# Designing a minibinder against PTS sugar transporter subunit IIB

The target was PTS sugar transporter subunit IIB: MIKVLFVCSQGMSSAIAEKALVDEAKKESVELDANAVSTQLVEKALDTNQYQVLLVAPQIKHRYPIMKQYADAHNIPAVQIEPMAYSPLGGKKLLKEVHDALK

The starting minibinder was: GSIFDEVRRVVDNEDNPKKIMKAFVYFIEIAVKRRDRELAEVVVDNLLKAAKRFPNVKQAFLDAADIVYHKVKEHIGDKKLAEELKRKIEKVAQ

Predicted starting complex, target first:
């Protein structure tokens, strides 16, 4: 089971990308679970649950360095999501980014 | 009930903004994948209504609207509608 955590400004709009990723994972028979939190809650979420990849929304690109610091502290990769992947059409690209991050 | 009526009903009658966003993930997917410019416009208009209705999570609804705007511009390819949607989003964001 691959467990990914999306971080966005308020923990809500990433649901669009979450559904795209989960739907693609199902099509490819990849066991994947996605959760989302706001930037304010990411450190607590990483402290309390085991995740394998932190996915950072394009709208908070300016916060990527601190998001990466949190991910590094938990020995997981951080991925800056490209705007084109952050949509209902982005599932294949998101899943590829997740796989690439876990190599 | 049409899908347009469902979009309006959810924004008007649901008091939990998280549930509104969850419903809109589905509406956005349909509008974008079907390249339905009329539905895309109705979806953005109602995301902006939700942004005004829930100022504490306004940015989440603006971000969702912006995703639709970019897909109208880049995937649907309707530049006139995209410009109209951008103006509406910017007006609510200010």
């Amino acid at each position: 089971m691959i467990k990914v955590l999306f971080v966005c400004s308020q923990g809500m709009s990433s649901a669009i990308a979450e559904k795209a990723l989960v739907d693609e994972a199902k099509k490819e028979s990849v066991e994947l679970d996605a959760n989302a939190v706001s930037t304010q809650l990411v450190e607590k979420a990483l402290d309390t649950n085991q995740y394998q990849v932190l996915l950072v929304a394009p709208q908070i690109k300016h916060r990527y360095p601190i998001m990466k610091q949190y991910a590094d502290a938990h020995n997981i990769p951080a991925v800056q999501i490209e705007p084109m992947a952050y949509s209902p059409l982005g599932g294949k690209k998101l899943l590829k980014e997740v796989h690439d991050a876990l190599k | 009930g049409s899908i347009f009526d469902e979009v309006r009903r959810v924004v008007d009658n649901e008091d939990n903004p998280k549930k509104i966003m969850k419903a809109f993930v589905y509406f956005i997917e349909i509008a974008v994948k079907r390249r339905d410019r009329e539905l895309a416009e109705v979806v953005v208009d109602n995301l902006l209504k939700a942004a005004k209705r829930f100022p504490n999570v306004k940015q989440a609804f603006l971000d969702a609207a912006d995703i639709v705007y970019h897909k109208v511009k880049e995937h649907i390819g309707d530049k006139k509608l995209a410009e109209e949607l951008k103006r509406k989003i910017e007006k609510v964001a200010q």

Every structure and effect described here was computed rather than measured.

## Around target Q10 and I16

G1S+A60G+H70Y left the binder no more or less sticky toward the target in the prediction. Binder A60, on helix 4, had rested against target Q10 and M12, and glycine kept only the backbone hydrogen bond to Q10. Binder positions 1 and 70 made no lasting contact before or after. The starting design remained the parent sequence.

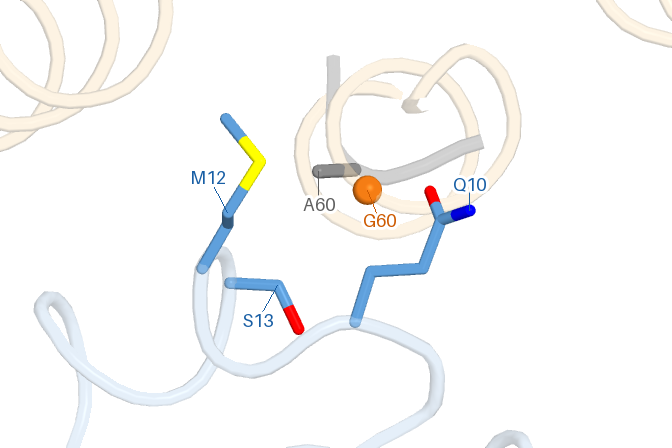
A60G beside target Q10, M12 and S13, with the old side chain gray, the new one orange and target residues blue. Here and below, any dashes link polar atoms that lie close in one sampled model; the text goes by what most predictions agree on, which may be fewer bonds.

With A60G alone in place, predicted binding rose, and this became the parent sequence. Glycine only grazed target Q10, M12 and S13, binder N56 and V57 lost their hold on Q10, and binder M21 shifted from target S13 to I16. Removing the methyl may have let the helices settle differently, a benefit apparently masked by G1S, H70Y or both.

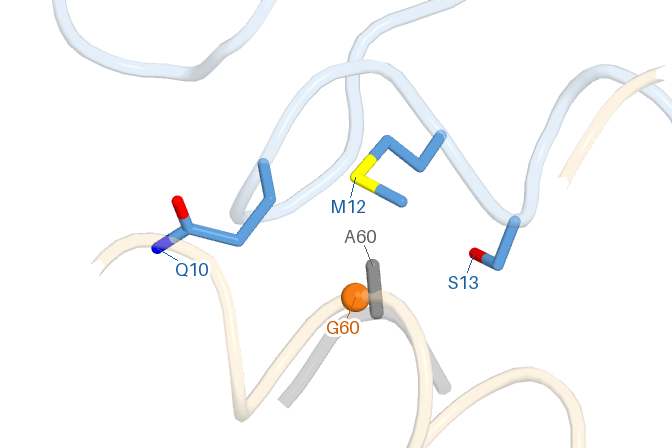
A60G beside target Q10, M12 and S13.

The I28H variant, set against the parent sequence, was a far weaker predicted binder. On helix 2, histidine lay against target I16 and P88 as isoleucine had, while binder M21 lost I16. With its neighbours unchanged, the flat, polar ring perhaps fitted this greasy patch less well.

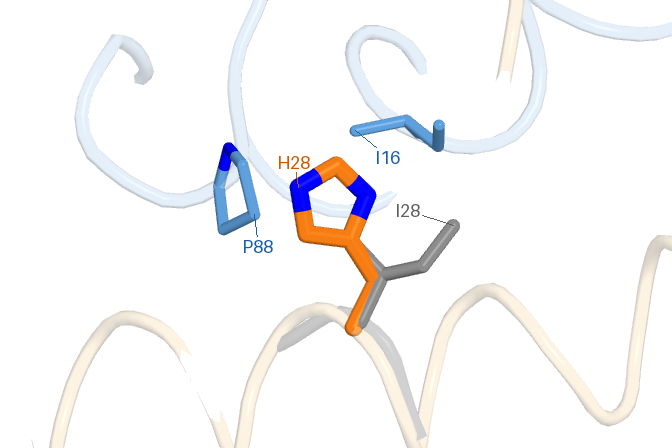
I28H against target I16 and P88.

## Target K19 and the S87–L89 loop

N56T+F61I+K71H+H75F made the modelled binder far less sticky. In the parent sequence, F61 lay on target M12, K71 on target S87 and H75 on target L89, while N56 skimmed target Q10. The variant could not be placed reliably, and no single change could be blamed.

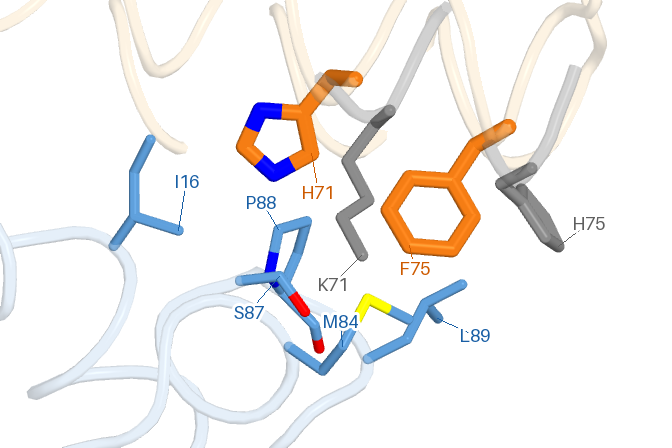
K71H+H75F near target M84, S87, P88 and L89.

With E29M+K33N+G60S+E74P, computed binding fell steeply. Methionine still touched target K19 and P88 but could not form the glutamate's salt bridge to K19. Binder S60 hydrogen-bonded to target Q10 and met M12, while binder N33 stayed marginal. The lost charge pair, renewed bulk at 60 and a proline in helix 4 were all plausible costs.

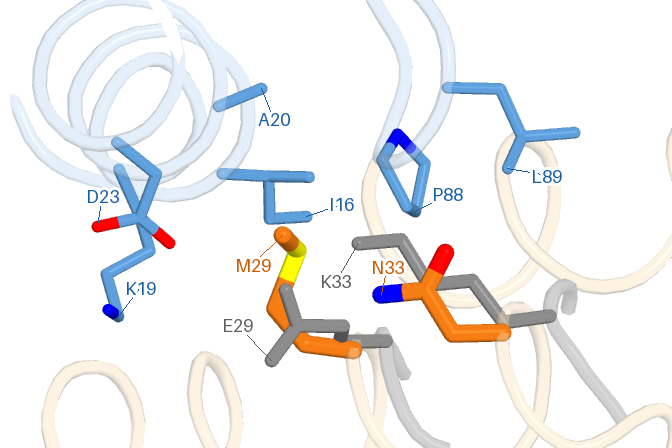
E29M+K33N near target K19, D23, P88 and L89.

The D63G+A64S+E74L design was predicted to bind far more weakly than the parent sequence, and it had no dependable pose. Binder D63 had hydrogen-bonded to target S9 and leaned on target Q59, whereas the other two positions were peripheral. Glycine removed that side chain and may have loosened helix 4, though its effect was not isolated.

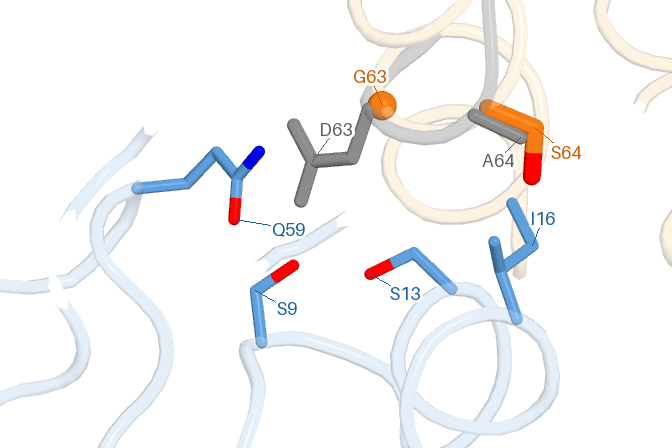
D63G+A64S, laid onto the parent's pose, near target S9, S13, I16 and Q59.

E29A rendered the binder less sticky in the prediction. Alanine kept the contact with target P88 but gave up the salt bridge to target K19. It also removed a negative charge near target D23, so the bridge seemed to be worth more than that repulsion cost.

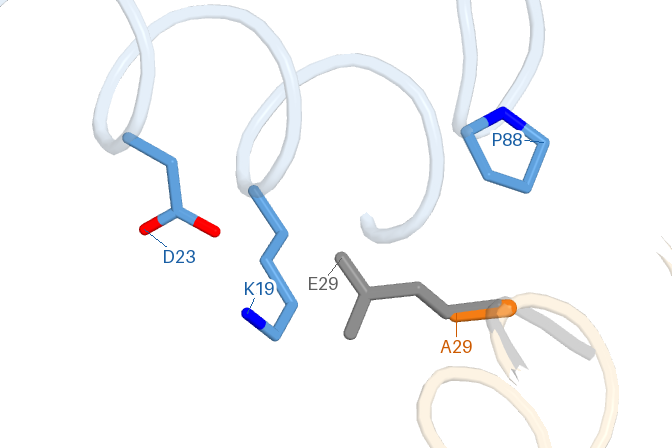
E29A near target K19, D23 and P88.

With A31V in place, predicted binding fell. Neither residue made steady contact with the target, and new hydrogen bonds from binder D66 to target Q59 and from binder K71 to target M84 and S87 did not explain the decline. A β-branched side chain may have sat poorly in helix 2.

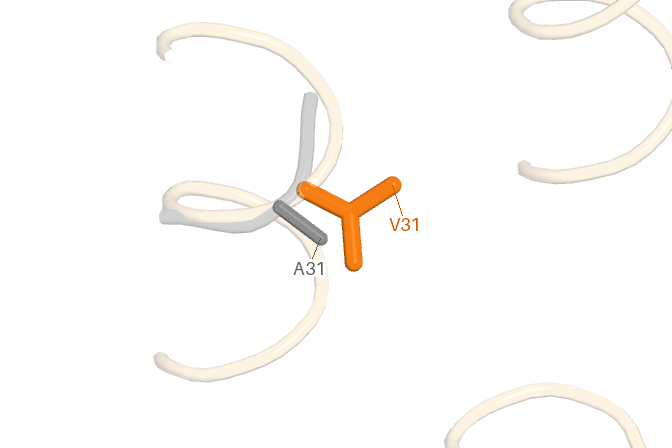
A31V, with no target residue near enough to be drawn.

## Helix 4 from target Q59 to L89

The K33S+F61V+D66H+E74K variant was a much weaker binder than the parent sequence by computation, and its placement was uncertain. Binder K33, D66 and E74 had only brushed the target, but F61 had lain against target M12. Shrinking that ring to valine could have removed hydrophobic support, although the other changes may have contributed.

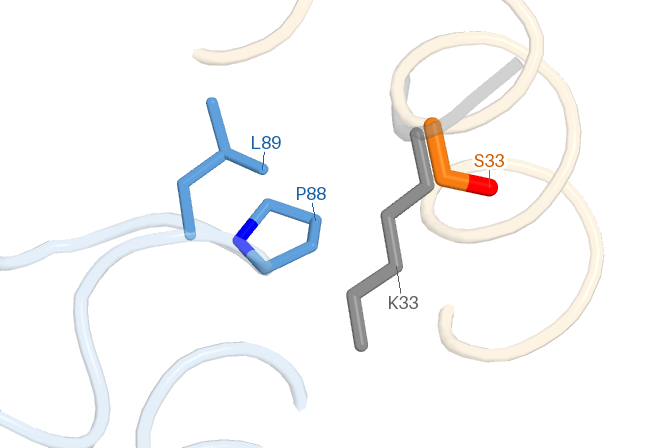
K33S, laid onto the parent's pose, beside target P88 and L89.

D63T left the modelled binder about as sticky as before and was not kept. Threonine lost the hydrogen bond to target S9, stayed against target Q59 and reached target S13. Backbone hydrogen bonds from binder N56, Q59 and G60 to target Q10 appeared, perhaps in compensation.

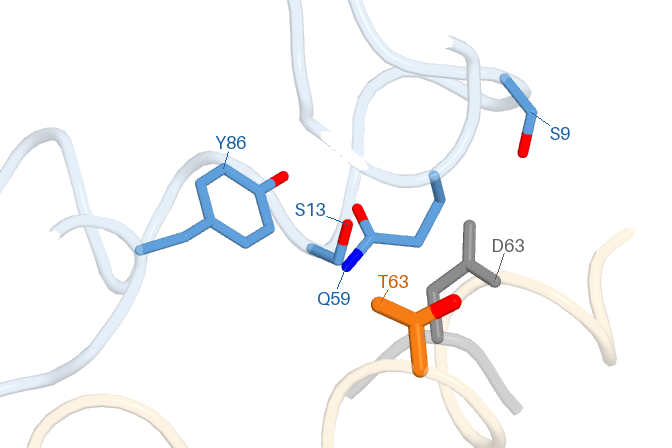
D63T among target S9, S13, Q59 and Y86.

With I30A+K52R+K71I+H75Y, predicted binding rose, and all four changes entered the parent sequence. Lysine 71 had rested only on target S87, whereas isoleucine reached M84, S87 and L89, and tyrosine kept the histidine's contact with L89. Binder D66 also gained a hydrogen bond to target Q59, and binder H70 met target P83. Since positions 30 and 52 stayed off the interface, better coverage of this largely nonpolar loop was the likeliest explanation, though no change was tested alone.

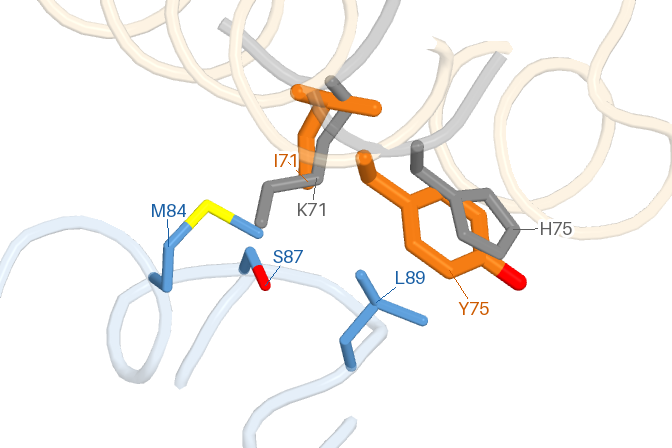
K71I+H75Y against target M84, S87 and L89.

The P17I+E29K+G60Q+Y75W design, set against this new parent sequence, was a far weaker predicted binder, with no reliable pose. Lysine put a positive charge where glutamate had paired with target K19, and glutamine added bulk beside target Q10 and M12. Either could have hurt, as could the larger ring by target L89 or the loss of a proline that had skimmed M12.

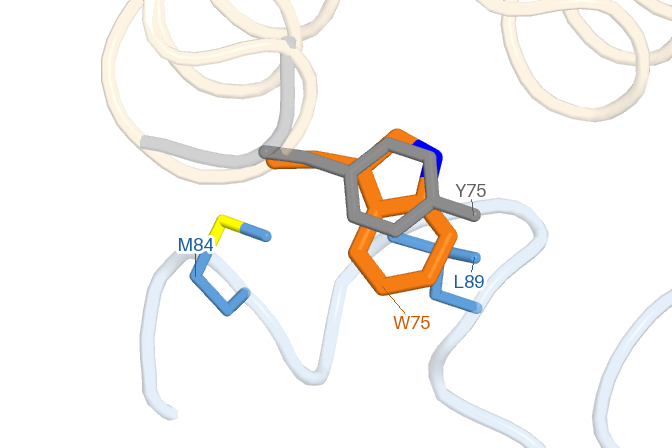
Y75W, laid onto the parent's pose, near target M84 and L89.

## Helix 2 across target M12, I16 and P88

V11I+V25L+V32A made the binder much less sticky in the model. Binder V25 had fitted against target A15, I16 and K19, and leucine kept only the first two, while binder Y26 also lost K19. Alanine 32 still touched target P88 and L89, and binder position 11 remained off the interface.

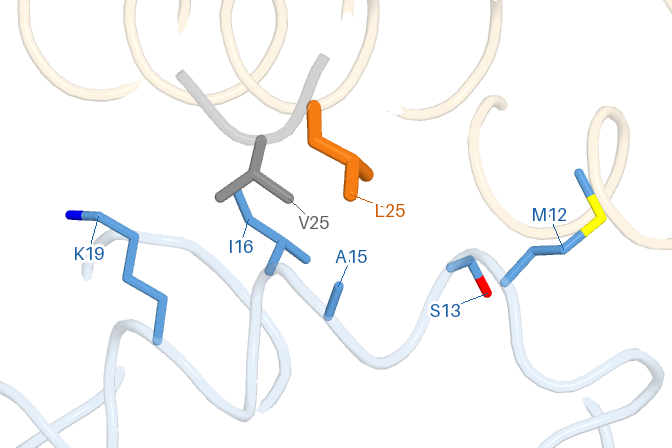
V25L among target M12, S13, A15, I16 and K19.

With V25L alone, computed binding fell sharply, so this change was enough to account for the previous result. Binder positions 25 and 26 again lost their packing against target K19. Leucine is only one carbon larger, but its longer reach probably did not fit where the two helices lay close together.

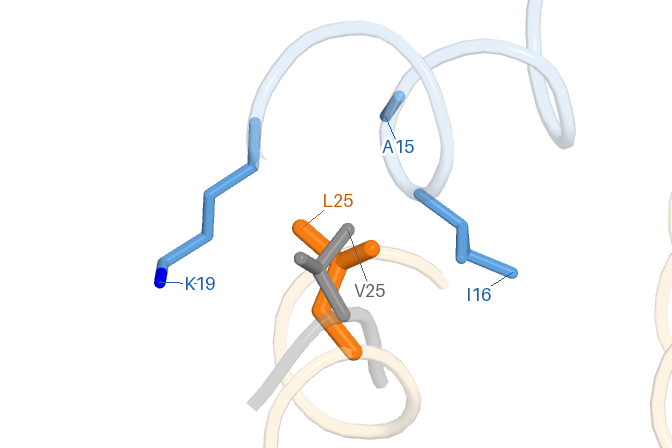
V25L against target A15, I16 and K19.

The M21Y+I28L+N56V+F61W variant was predicted to be a far weaker binder than the parent sequence. Tyrosine kept target M12 and S13, added A15 and I16, and hydrogen-bonded to the S13 backbone. Binder L28 and W61 retained the old partners, and V56 made a backbone hydrogen bond to target Q10. These contacts did not explain the drop, though two larger side chains may have crowded target M12.

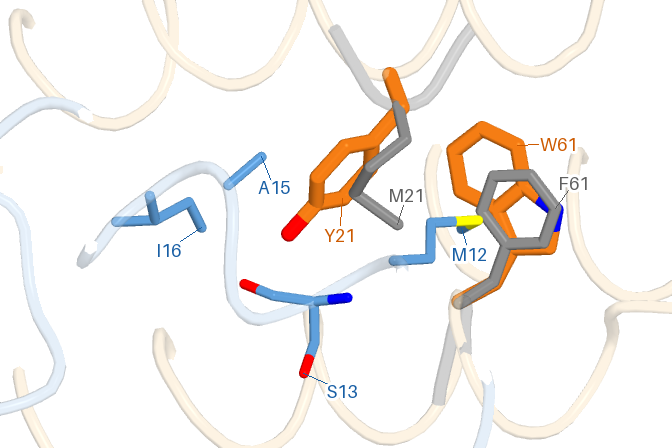
M21Y+F61W around target M12, S13, A15 and I16.

P17I+V32S+A64L rendered the modelled binder far less sticky and left its position unresolved. Serine put a hydroxyl where valine had covered target P88 and L89, and leucine needed more room where alanine had just reached target S13 and I16. Neither possible cost could be separated from replacing the proline near target M12.

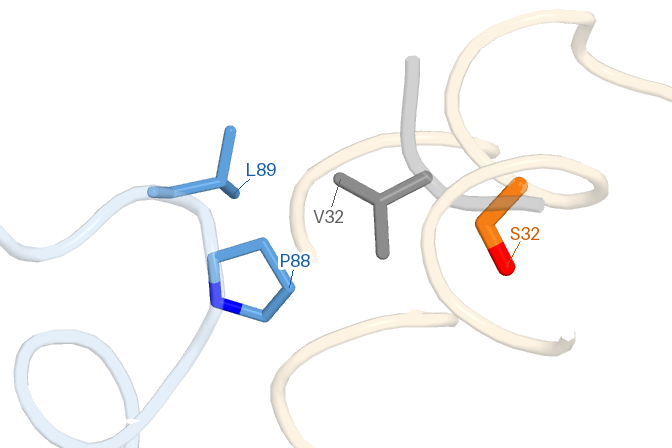
V32S, laid onto the parent's pose, beside target P88 and L89.

With M21E+V32Y+D63N, predicted binding fell a long way, and no trustworthy pose emerged. Glutamate brought a charge to the methionine's seat on target M12 and S13, tyrosine was possibly too large for target P88 and L89, and asparagine neutralized the partner of target S9. Any of the three might have mattered.

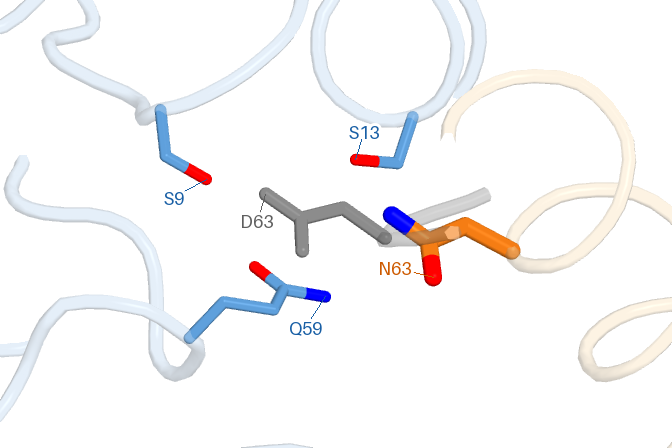
D63N near target S9, S13 and Q59.

The E29D+V32A+Y75N design was about equivalent to the parent sequence in predicted binding and was not carried forward. Aspartate kept the salt bridge to target K19 without lying close to target D23. Binder A32 still met target P88 and L89, and binder N75 still met L89. Reduced repulsion near D23 may have offset thinner packing.

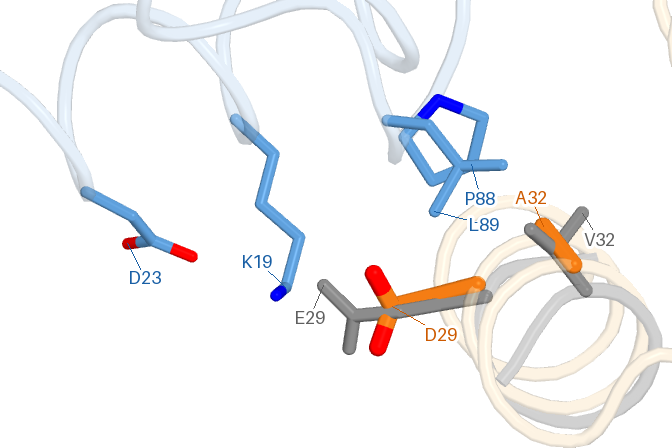
E29D+V32A near target K19, D23, P88 and L89.

S2P+I28H+A31L made the binder stickier in the prediction, and all three changes were kept. Histidine took over the isoleucine's contacts with target I16 and P88, while binder P2 and L31 made no steady target contact. Binder E29 added packing against target K19, and binder I71 lost target M84. I28H alone had been very costly in an earlier parent sequence, and the contacts did not explain the reversal. Leucine 31, one turn along the helix, may have reseated the ring, but S2P or the changes adopted in between could also have been responsible.

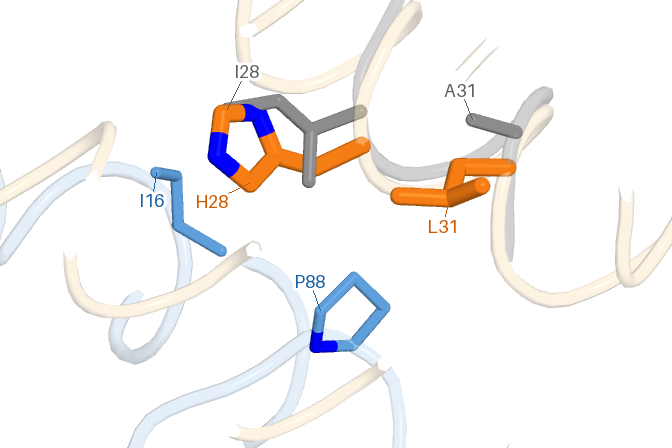
I28H+A31L with target I16 and P88.

## The whole interface

That last design was the best of the run and was predicted to bind far better than the start. It carried S2P+I28H+I30A+A31L+K52R+A60G+K71I+H75Y.

Its sequence was: GPIFDEVRRVVDNEDNPKKIMKAFVYFHEALVKRRDRELAEVVVDNLLKAARRFPNVKQGFLDAADIVYHIVKEYIGDKKLAEELKRKIEKVAQ

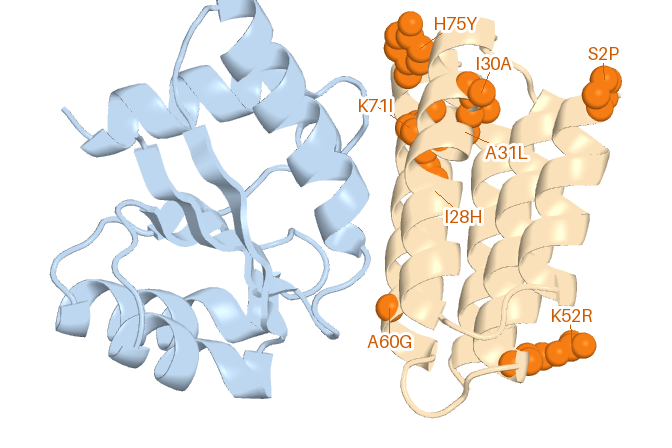
The final complex, with the target pale blue, the binder pale orange and side chains that differ from the start as orange spheres.

The predictions favored a binder whose helices 2 and 4 fitted closely over target M12, I16 and the P83–L89 stretch. On helix 2, that meant methionine at 21 against target M12, a compact valine at 25 against target A15, I16 and K19, an acid at 29 to pair with K19, and a small nonpolar residue at 32 over target P88 and L89. Position 28 depended on its surroundings, with histidine favored only in the design that also carried P2 and L31.

On helix 4, they favored glycine at 60, with phenylalanine retained at 61 beside target M12, and accepted aspartate or threonine at 63 by target Q59. Binder I67, I71 and Y75 covered the target's Y86–L89 loop, the last two having been favored as part of a group.

The clearest things to avoid were leucine at 25, loss of the acid at 29 and valine at 31, each of which lowered predicted binding alone. Larger residues at 60 or 64, serine or tyrosine at 32, and replacements for M21 or F61 were also suspect, mostly on the evidence of combined changes. Extra contacts, particularly hydrogen bonds to target Q10, were no guide to stronger predicted binding.